# Mutating a minibinder against RatA

The target is the ribosome association toxin RatA from Piscirickettsia.

Target sequence: MKVNRKALVPYCVEEMYPLIQGIEHYAEFLPWCSESVILSESDDAVVARLTISRGSLKKSFTTRNRGTENQAVYMELVEGPFRSLTGCWRLEPLADNACRVLLDVEFEFSNKLVAIAFGPIFNTVVSSMVDAFLKRARVIYGEREL

Starting minibinder: SLALLREQKQLVRQPIDVLEAANTPKANELARAYKAILAMDPKTPEALEAEMLKLYKRYEKDIDEFWARAMAEGGSGDGNQ

Modelled complex:
Amino acid sequence: MKVNRKALVPYCVEEMYPLIQGIEHYAEFLPWCSESVILSESDDAVVARLTISRGSLKKSFTTRNRGTENQAVYMELVEGPFRSLTGCWRLEPLADNACRVLLDVEFEFSNKLVAIAFGPIFNTVVSSMVDAFLKRARVIYGEREL
Amino acid sequence: SLALLREQKQLVRQPIDVLEAANTPKANELARAYKAILAMDPKTPEALEAEMLKLYKRYEKDIDEFWARAMAEGGSGDGNQ
Repeated sequence: MKVNRKALVPYCVEEMYPLIQGIEHYAEFLPWCSESVILSESDDAVVARLTISRGSLKKSFTTRNRGTENQAVYMELVEGPFRSLTGCWRLEPLADNACRVLLDVEFEFSNKLVAIAFGPIFNTVVSSMVDAFLKRARVIYGEREL
Repeated sequence: SLALLREQKQLVRQPIDVLEAANTPKANELARAYKAILAMDPKTPEALEAEMLKLYKRYEKDIDEFWARAMAEGGSGDGNQ
């Protein structure tokens, strides 16, 4: 399964990259996220857990994230209800105060029941991520026009 | 295993309170459909999966639309002021 999203945003790559890499702040602004915790850090990777919640629904997953400053964040599964999960944020500069933000996620759930019960939820979560970071940028850096 | 079946039944149960809180005719219909599967008490993971697949085939568009709306609007639990 694949999710591919992109947007043109009135924020430069140096403004967007810290928001994407600030995993410990995700629970502050991602509506679905009840927990965002750094489990470990190394020279080249961050391991973090995110929890998707709504009502009594709760599902956590853990990724290993590797960043290329102001360019990309790569994500791979450590633990969760998946057989496989990989993701990539890419930031492409367009102007001094603008960039293109791309998110590509590829995943398979661990079994058919998880795919049926959790799949619609997870697809929505991932599909909403680019817009959520644009909203966060407006809060942090102020409203702007392209 | 029986432990796996128990965990899978929790996955079926978890959407029900979100659907009932939304309290629209379609959300309540979906909640009843999930409850009906649990009331059947499937004995194996395969039997539970088969019932969930039938439910999803019947309600796919409604389920996808519900969660698209709920997860986009319904951040209130995490971002409530």

All structures and binding effects here are model predictions, and experiments might show something different.

## 1. Q14E/G79A

Binder Q14, in helix 1, lies against target S56 and L57 and makes a backbone hydrogen bond to S56. G79, in helix 4, has no steady target contact. The mutant is predicted to bind more tightly and becomes the reference.

E14 gives up the hydrogen bond but keeps the packing and forms a salt bridge with target K59, while A79 stays out of contact. Binder E73 also gains a backbone hydrogen bond to target R54. The new charge pair is a plausible reason, though neither mutation is tested alone.

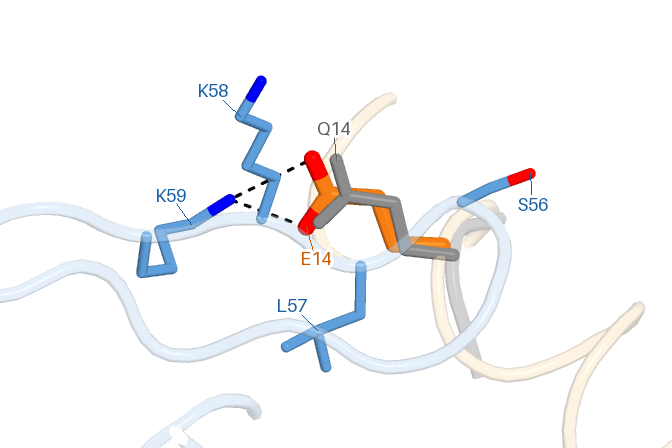
Q14E beside target S56, L57 and K59, with the old side chain gray, the new one orange and target residues blue. These views use one predicted model apiece and draw its polar contacts as dashes; a bond that most other predictions lack is treated as absent in the text.

## 2. Q8L/E73D

Binder Q8, in helix 1, rests on target L113, and E73, in a loop, makes the backbone hydrogen bond to target R54. The pair is predicted to weaken binding and is dropped.

L8 reaches only L113, so its added hydrophobicity finds no new partner. D73 merely grazes R54, and the lost hydrogen bond may be the cost.

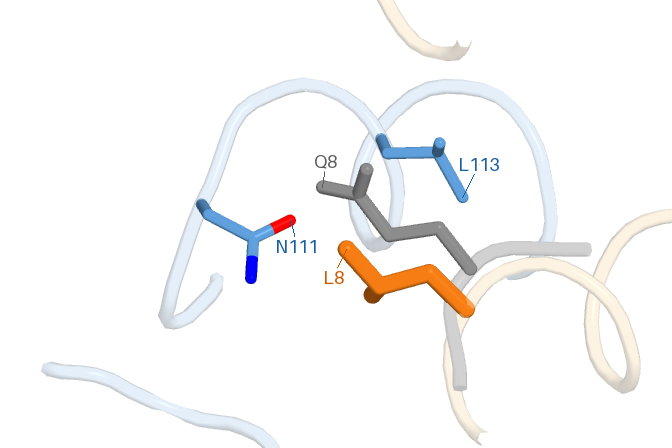
Q8L with target N111 and L113.

## 3. Q8N/E49F/L53V/D64E

Binder Q8 touches target L113. In helix 3, E49 meets target K112, L53 meets I116, and D64 brushes P120. This mutant ranks worse, so the reference stays.

F49 spreads across target K112, L113 and I116, and the other positions keep their partners. Removing an acid beside a lysine could hurt, but the contacts offer no clear explanation.

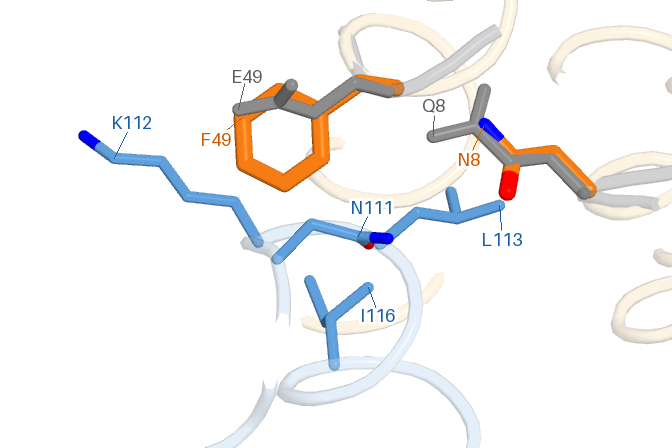
E49F and Q8N near target N111, K112, L113 and I116.

## 4. L11F

Binder L11, in helix 1, sits against target V114. With phenylalanine there, predicted binding is about the same, and the mutation is not kept.

The ring reaches target K59, P81 and F118 as well as V114. Other contacts reshuffle, with binder Y56 leaving target P120 and W67 returning to it. There is room for an aromatic here, but filling it brings no net gain in this background.

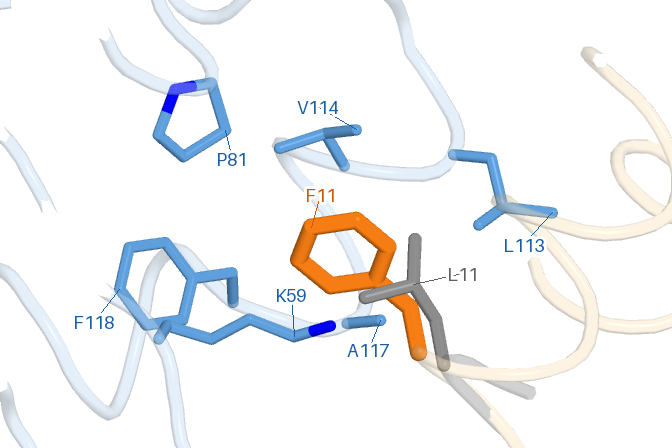
L11F among target K59, P81, V114 and F118.

## 5. D64N

Binder D64 only skims target P120. The mutant ranks about level with the reference, which is retained.

N64 is equally peripheral, suggesting that this charge matters little. Binder M71 regains target I121, while E73 loses its hydrogen bond to R54, so that bond alone may not explain mutant 2.

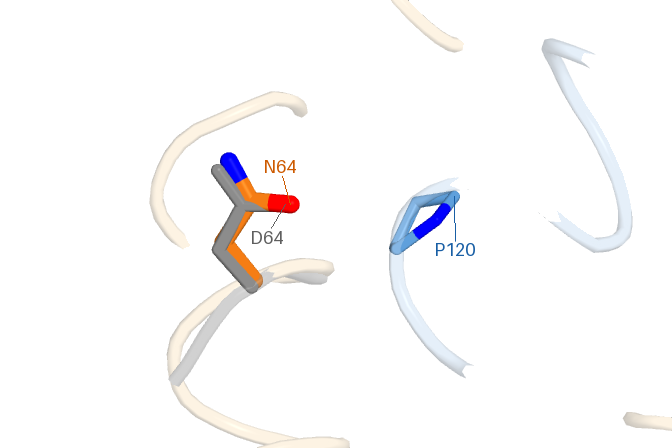
D64N next to target P120.

## 6. P15I

Binder P15 lies within helix 1 and makes no lasting contact with the target. The mutant is expected to be a stronger binder and becomes the reference.

I15 settles against target A117, as does binder L11. Isoleucine supplies hydrophobic surface and restores the backbone NH that proline lacks, which may steady the helix. The gain comes despite losing the salt bridge from binder E14 to target K59 and some contact between binder D17 and target S56.

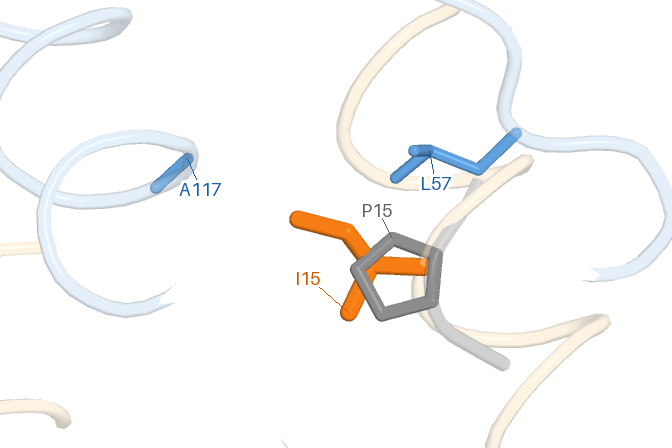
P15I with target L57 and A117.

## 7. L11E/D17K/L53A/A68L

In helix 1, binder L11 contacts target K59 and A117, and D17 hydrogen-bonds to S56. In helix 3, L53 touches target I116 and A68 grazes T124. The mutant ranks far worse and is discarded.

The model cannot place it reliably, so there are no new contacts to read. A charge at the largely hydrophobic site of position 11 is one suspect, along with the altered hydrogen-bonding residue and the trimmed leucine.

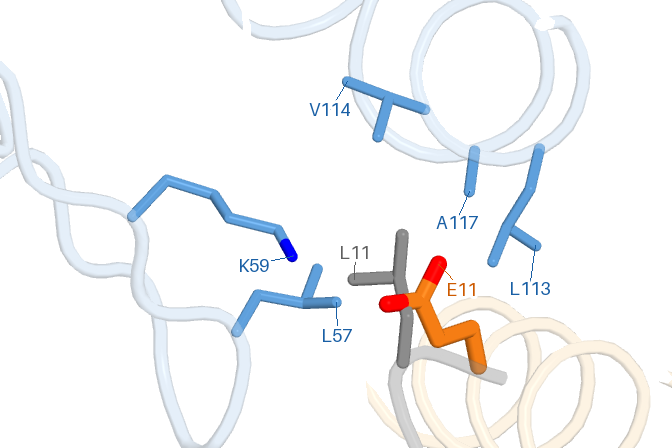
L11E near target L57, K59, V114 and A117.

## 8. Q8D/M71E

Binder Q8 touches target L113, while M71, in helix 3, nestles among target W32, R54, I121, T124 and V125. This mutant is predicted to bind much more weakly, leaving the reference in place.

D8 still meets L113. E71 keeps T124 but leaves the rest of that pocket, turning to target P31 and hydrogen-bonding to S128. A carboxylate is costly to bury, so it probably cannot replace methionine here, although D8 may share the blame.

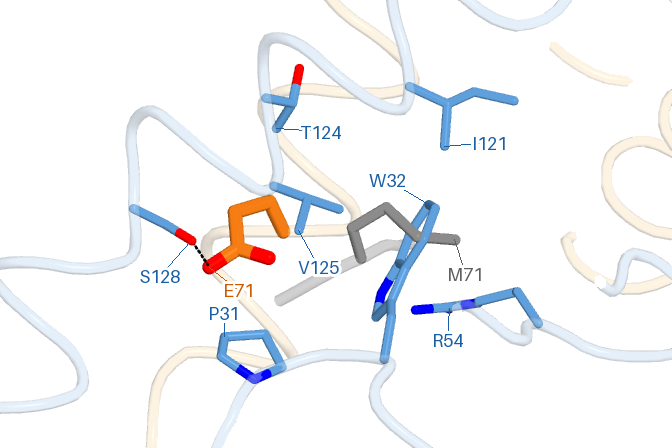
M71E with target P31, W32, I121, T124, V125 and S128.

## 9. E73W/G74E

Binder loop residues E73 and G74 both make only glancing contact with target P31 and R54. Predicted binding is essentially unchanged, and neither mutation is carried forward.

W73 finds no steady partner, whereas E74 forms a salt bridge with R54. Binder M71 loses target V125. The bridge may be worth little at an exposed edge, or the other changes may cancel it.

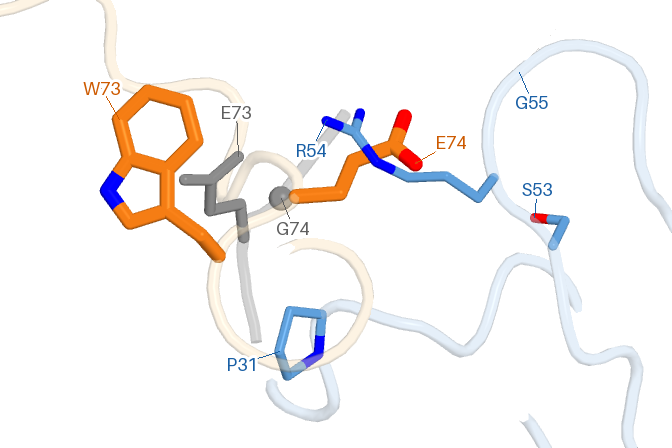
G74E and E73W near target P31 and R54.

## 10. V18W/E73D

Binder V18, in helix 1, leans on target R54, which E73 only brushes. The mutant is expected to be a far weaker binder and is set aside.

No dependable bound arrangement emerges. E73D also appears in the milder setback of mutant 2, which points tentatively to tryptophan being too bulky for position 18.

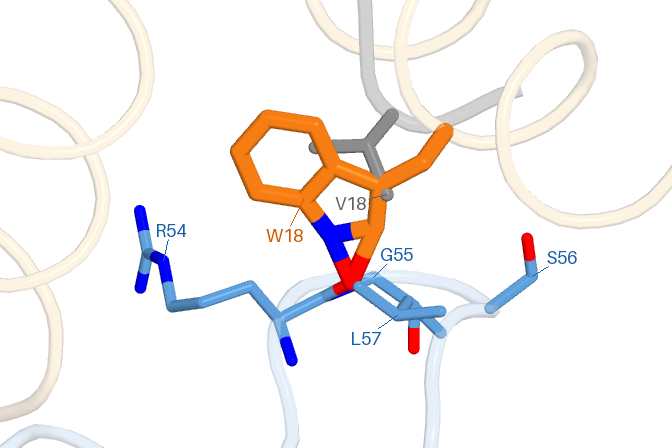
V18W beside target R54, S56 and L57.

## 11. E14R/W67F

Binder E14 lies along target S56 and L57, and W67, in helix 3, covers target I121. These mutations are predicted to weaken binding sharply, so the reference holds.

R14 retains only L57, and binder D17 loses its hydrogen bond to S56. F67 still touches I121, though with a smaller ring. Arginine near target K59 may be repelled and disturb the hold on S56, but the two mutations cannot be separated.

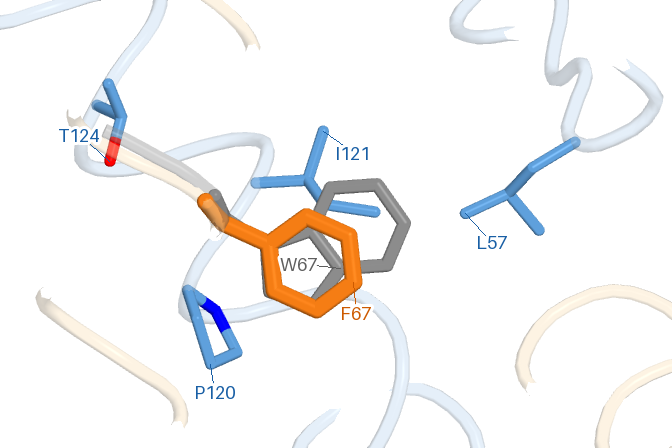
W67F with target L57, P120, I121 and T124.

## 12. L11I/E14I/A68M/G74L

Binder L11 contacts target K59 and A117, and E14 contacts S56 and L57. A68 and G74 are marginal, near target T124 and near P31 and R54, respectively. The mutant ranks much worse and is not kept.

Its position on the target is too uncertain to interpret. Every new side chain is hydrophobic, so greasiness alone is not enough. The β-branched isoleucines may fit poorly at these sites.

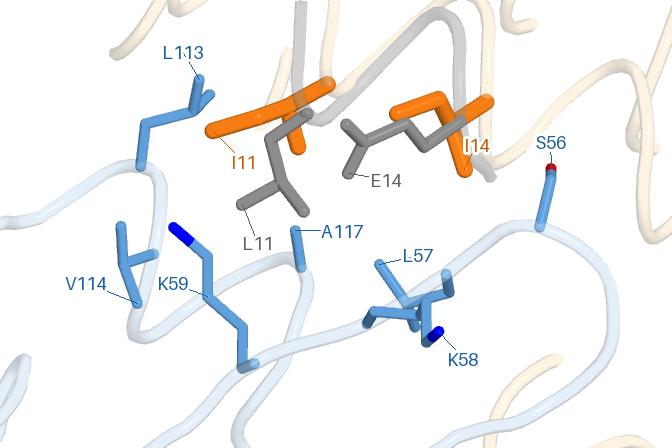
L11I and E14I near target S56, L57, K59 and A117.

## 13. Q8Y/L11F/A70Q/S76G

Binder Q8 touches target L113, and L11 touches K59 and A117. A70, in helix 3, makes a backbone hydrogen bond to target R54, and S76, in helix 4, has no steady partner. The mutant is predicted to bind more tightly and becomes the reference.

Y8 spans target K59, L113, V114 and A117, while F11 reaches L57, K59, A117, F118 and I121. Q70 keeps the hydrogen bond and G76 stays free. Binder L4 gains target L113 and E7 forms a salt bridge with K59, though I15 leaves A117.

L11F alone was neutral in mutant 4, before P15I. The benefit may therefore come from tyrosine, or from both rings covering the hydrophobic surface together.

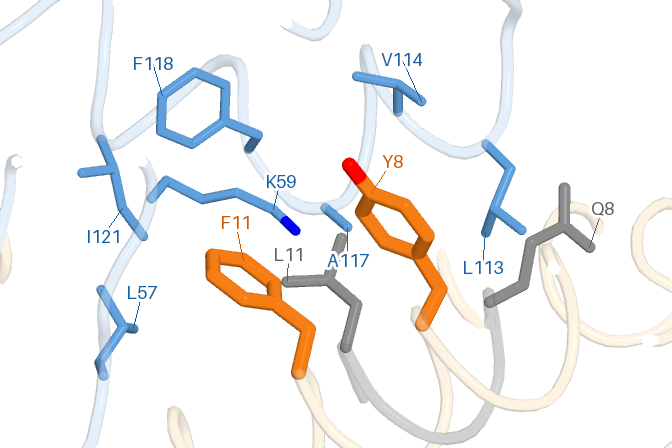
L11F and Q8Y against target L57, K59, L113, V114, A117, F118 and I121.

## 14. Y8N/F11V

Binder Y8 and F11 together cover the target from L57 and K59 across to the helical stretch between L113 and I121. The mutant is expected to be a much weaker binder and is dropped.

N8 touches only target L113, and V11 only L113 and F118. The contacts made by binder L4 and E7 disappear too. Short side chains apparently cannot span this surface, which supports a role for the aromatic pair.

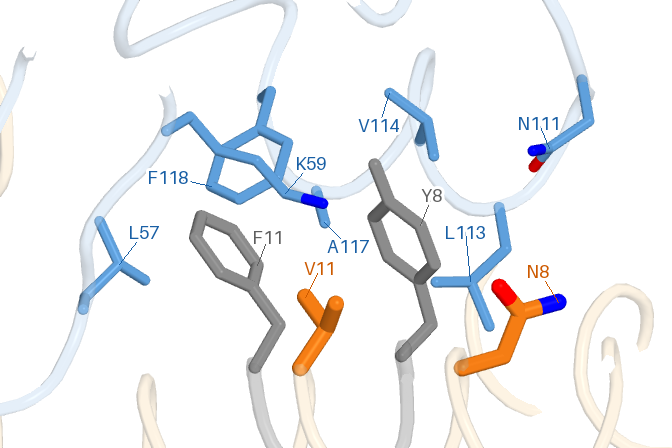
F11V and Y8N with target K59, L113, A117 and F118.

## 15. F11L/I63R/W67F/Q70E

Binder F11 sits among target L57, K59, A117, F118 and I121. In helix 3, I63 rests on target P120, W67 touches L57 and I121, and Q70 bonds to R54 through the backbone. The mutant ranks far worse, and the reference stands.

The model finds no trustworthy placement. Shrinking two aromatics and putting a charge against P120 could erode the hydrophobic center. W67F has now featured in two large losses, though never alone.

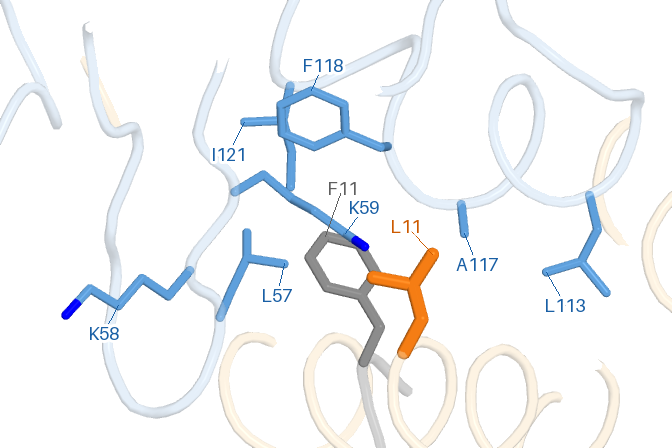
F11L near target L57, K59, A117, F118 and I121.

## 16. Y8D/P45V/L53Q/Y56D

Binder Y8 covers target K59, L113, V114 and A117. In helix 3, P45 grazes target L113, L53 grazes I116, and Y56 lies over I116 and P120. The set is predicted to weaken binding greatly and is discarded.

The binder shifts on the target. D8 hydrogen-bonds to target N111 and keeps V114, Q53 hydrogen-bonds to K112, D56 retains only I116, and V45 loses contact. Binder F11 slides off A117 and I121. The new polar bonds seem a poor trade for two tyrosine rings.

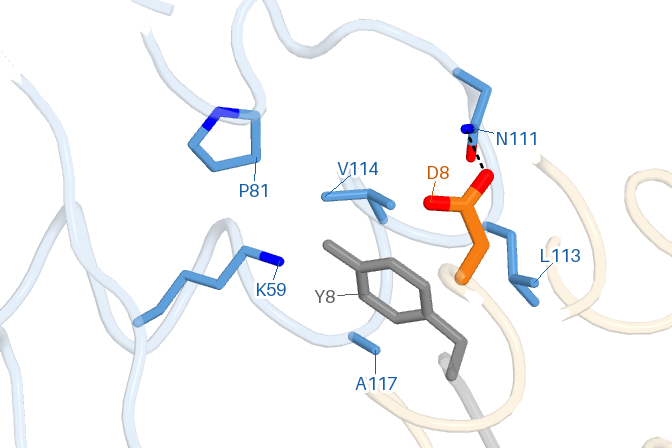
Y8D with target K59, N111, L113, V114 and A117.

## 17. P45L/Q70W/A72S/E73W

Binder P45 and A72 lightly touch target L113 and P31, respectively, while Q70 and E73 each make a backbone hydrogen bond to target R54. The mutant is predicted to bind more weakly and is not adopted.

L45 stays marginal and S72 loses contact. W70 lies against R54 and W73 skims it, but both hydrogen bonds are gone. Binder Y8 also lets go of target K59 and A117. Since E73W was tolerated in mutant 9, W70 may be the more disruptive addition.

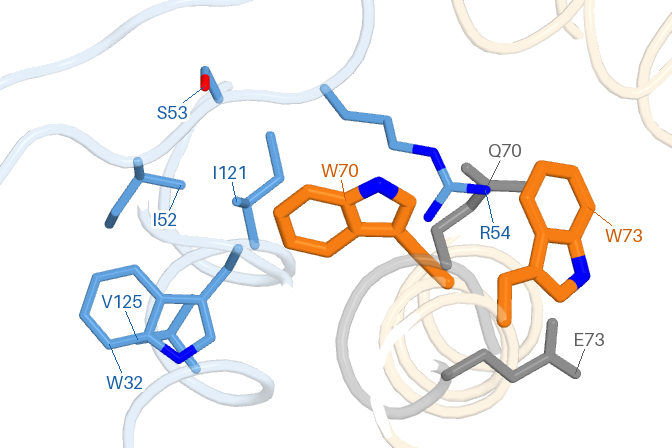
Q70W and E73W near target W32, I52 and R54.

## 18. F11L/E14D

Binder F11 contacts target L57, K59, A117, F118 and I121, and E14 adjoins S56 and L57. This mutant ranks worse, so the reference is kept.

D14 preserves its contacts and adds a hydrogen bond to S56. L11 holds only L57 and A117, and binder Y8 again loses target K59 and A117. Leucine matched phenylalanine when position 8 was glutamine, so F11 may matter chiefly as a support for Y8, though E14D could also contribute.

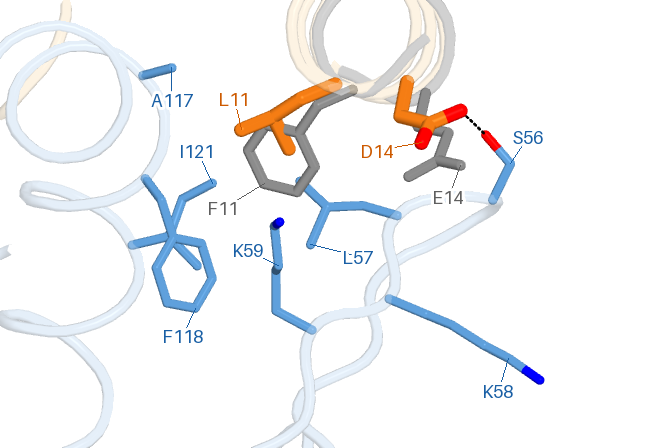
F11L and E14D with target S56, L57, K59, A117 and F118.

## The final design and what RatA favors

The best design is mutant 13, which carries Q8Y/L11F/Q14E/P15I/A70Q/S76G/G79A relative to the start. It is predicted to bind far more tightly than the starting design, with a confidently modelled interface.

Final sequence: SLALLREYKQFVREIIDVLEAANTPKANELARAYKAILAMDPKTPEALEAEMLKLYKRYEKDIDEFWARQMAEGGGGDANQ

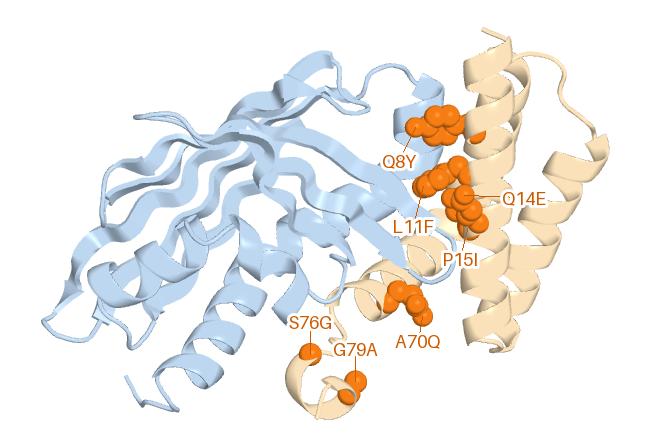
The final complex, with the target pale blue, the binder pale orange and side chains that differ from the start as orange spheres.

The predictions favor well-fitted hydrophobic coverage of the target's helical surface from L113 to T124, together with neighboring L57 and W32. On binder helix 1, that means aromatics paired at positions 8 and 11, and isoleucine rather than proline at 15, the only single mutation to improve the ranking. On helix 3, they favor keeping Y56 and I63 over target P120, W67 against L57 and I121, and M71 beside W32, although the evidence comes from combined mutations.

Polar groups suit the rim: binder E7 pairs with target K59, an acidic residue at 14 lies beside S56, D17 hydrogen-bonds to S56, and positions 70 and 73 make backbone hydrogen bonds to R54. Extra salt bridges and hydrogen bonds do not guarantee a predicted gain, and the charge at binder position 64 seems dispensable.

The predictions argue against charges at binder positions 8, 11, 56, 63 and 71, against shrinking the interface aromatics, against arginine at 14, and against tryptophan at 18 or 70 next to target R54.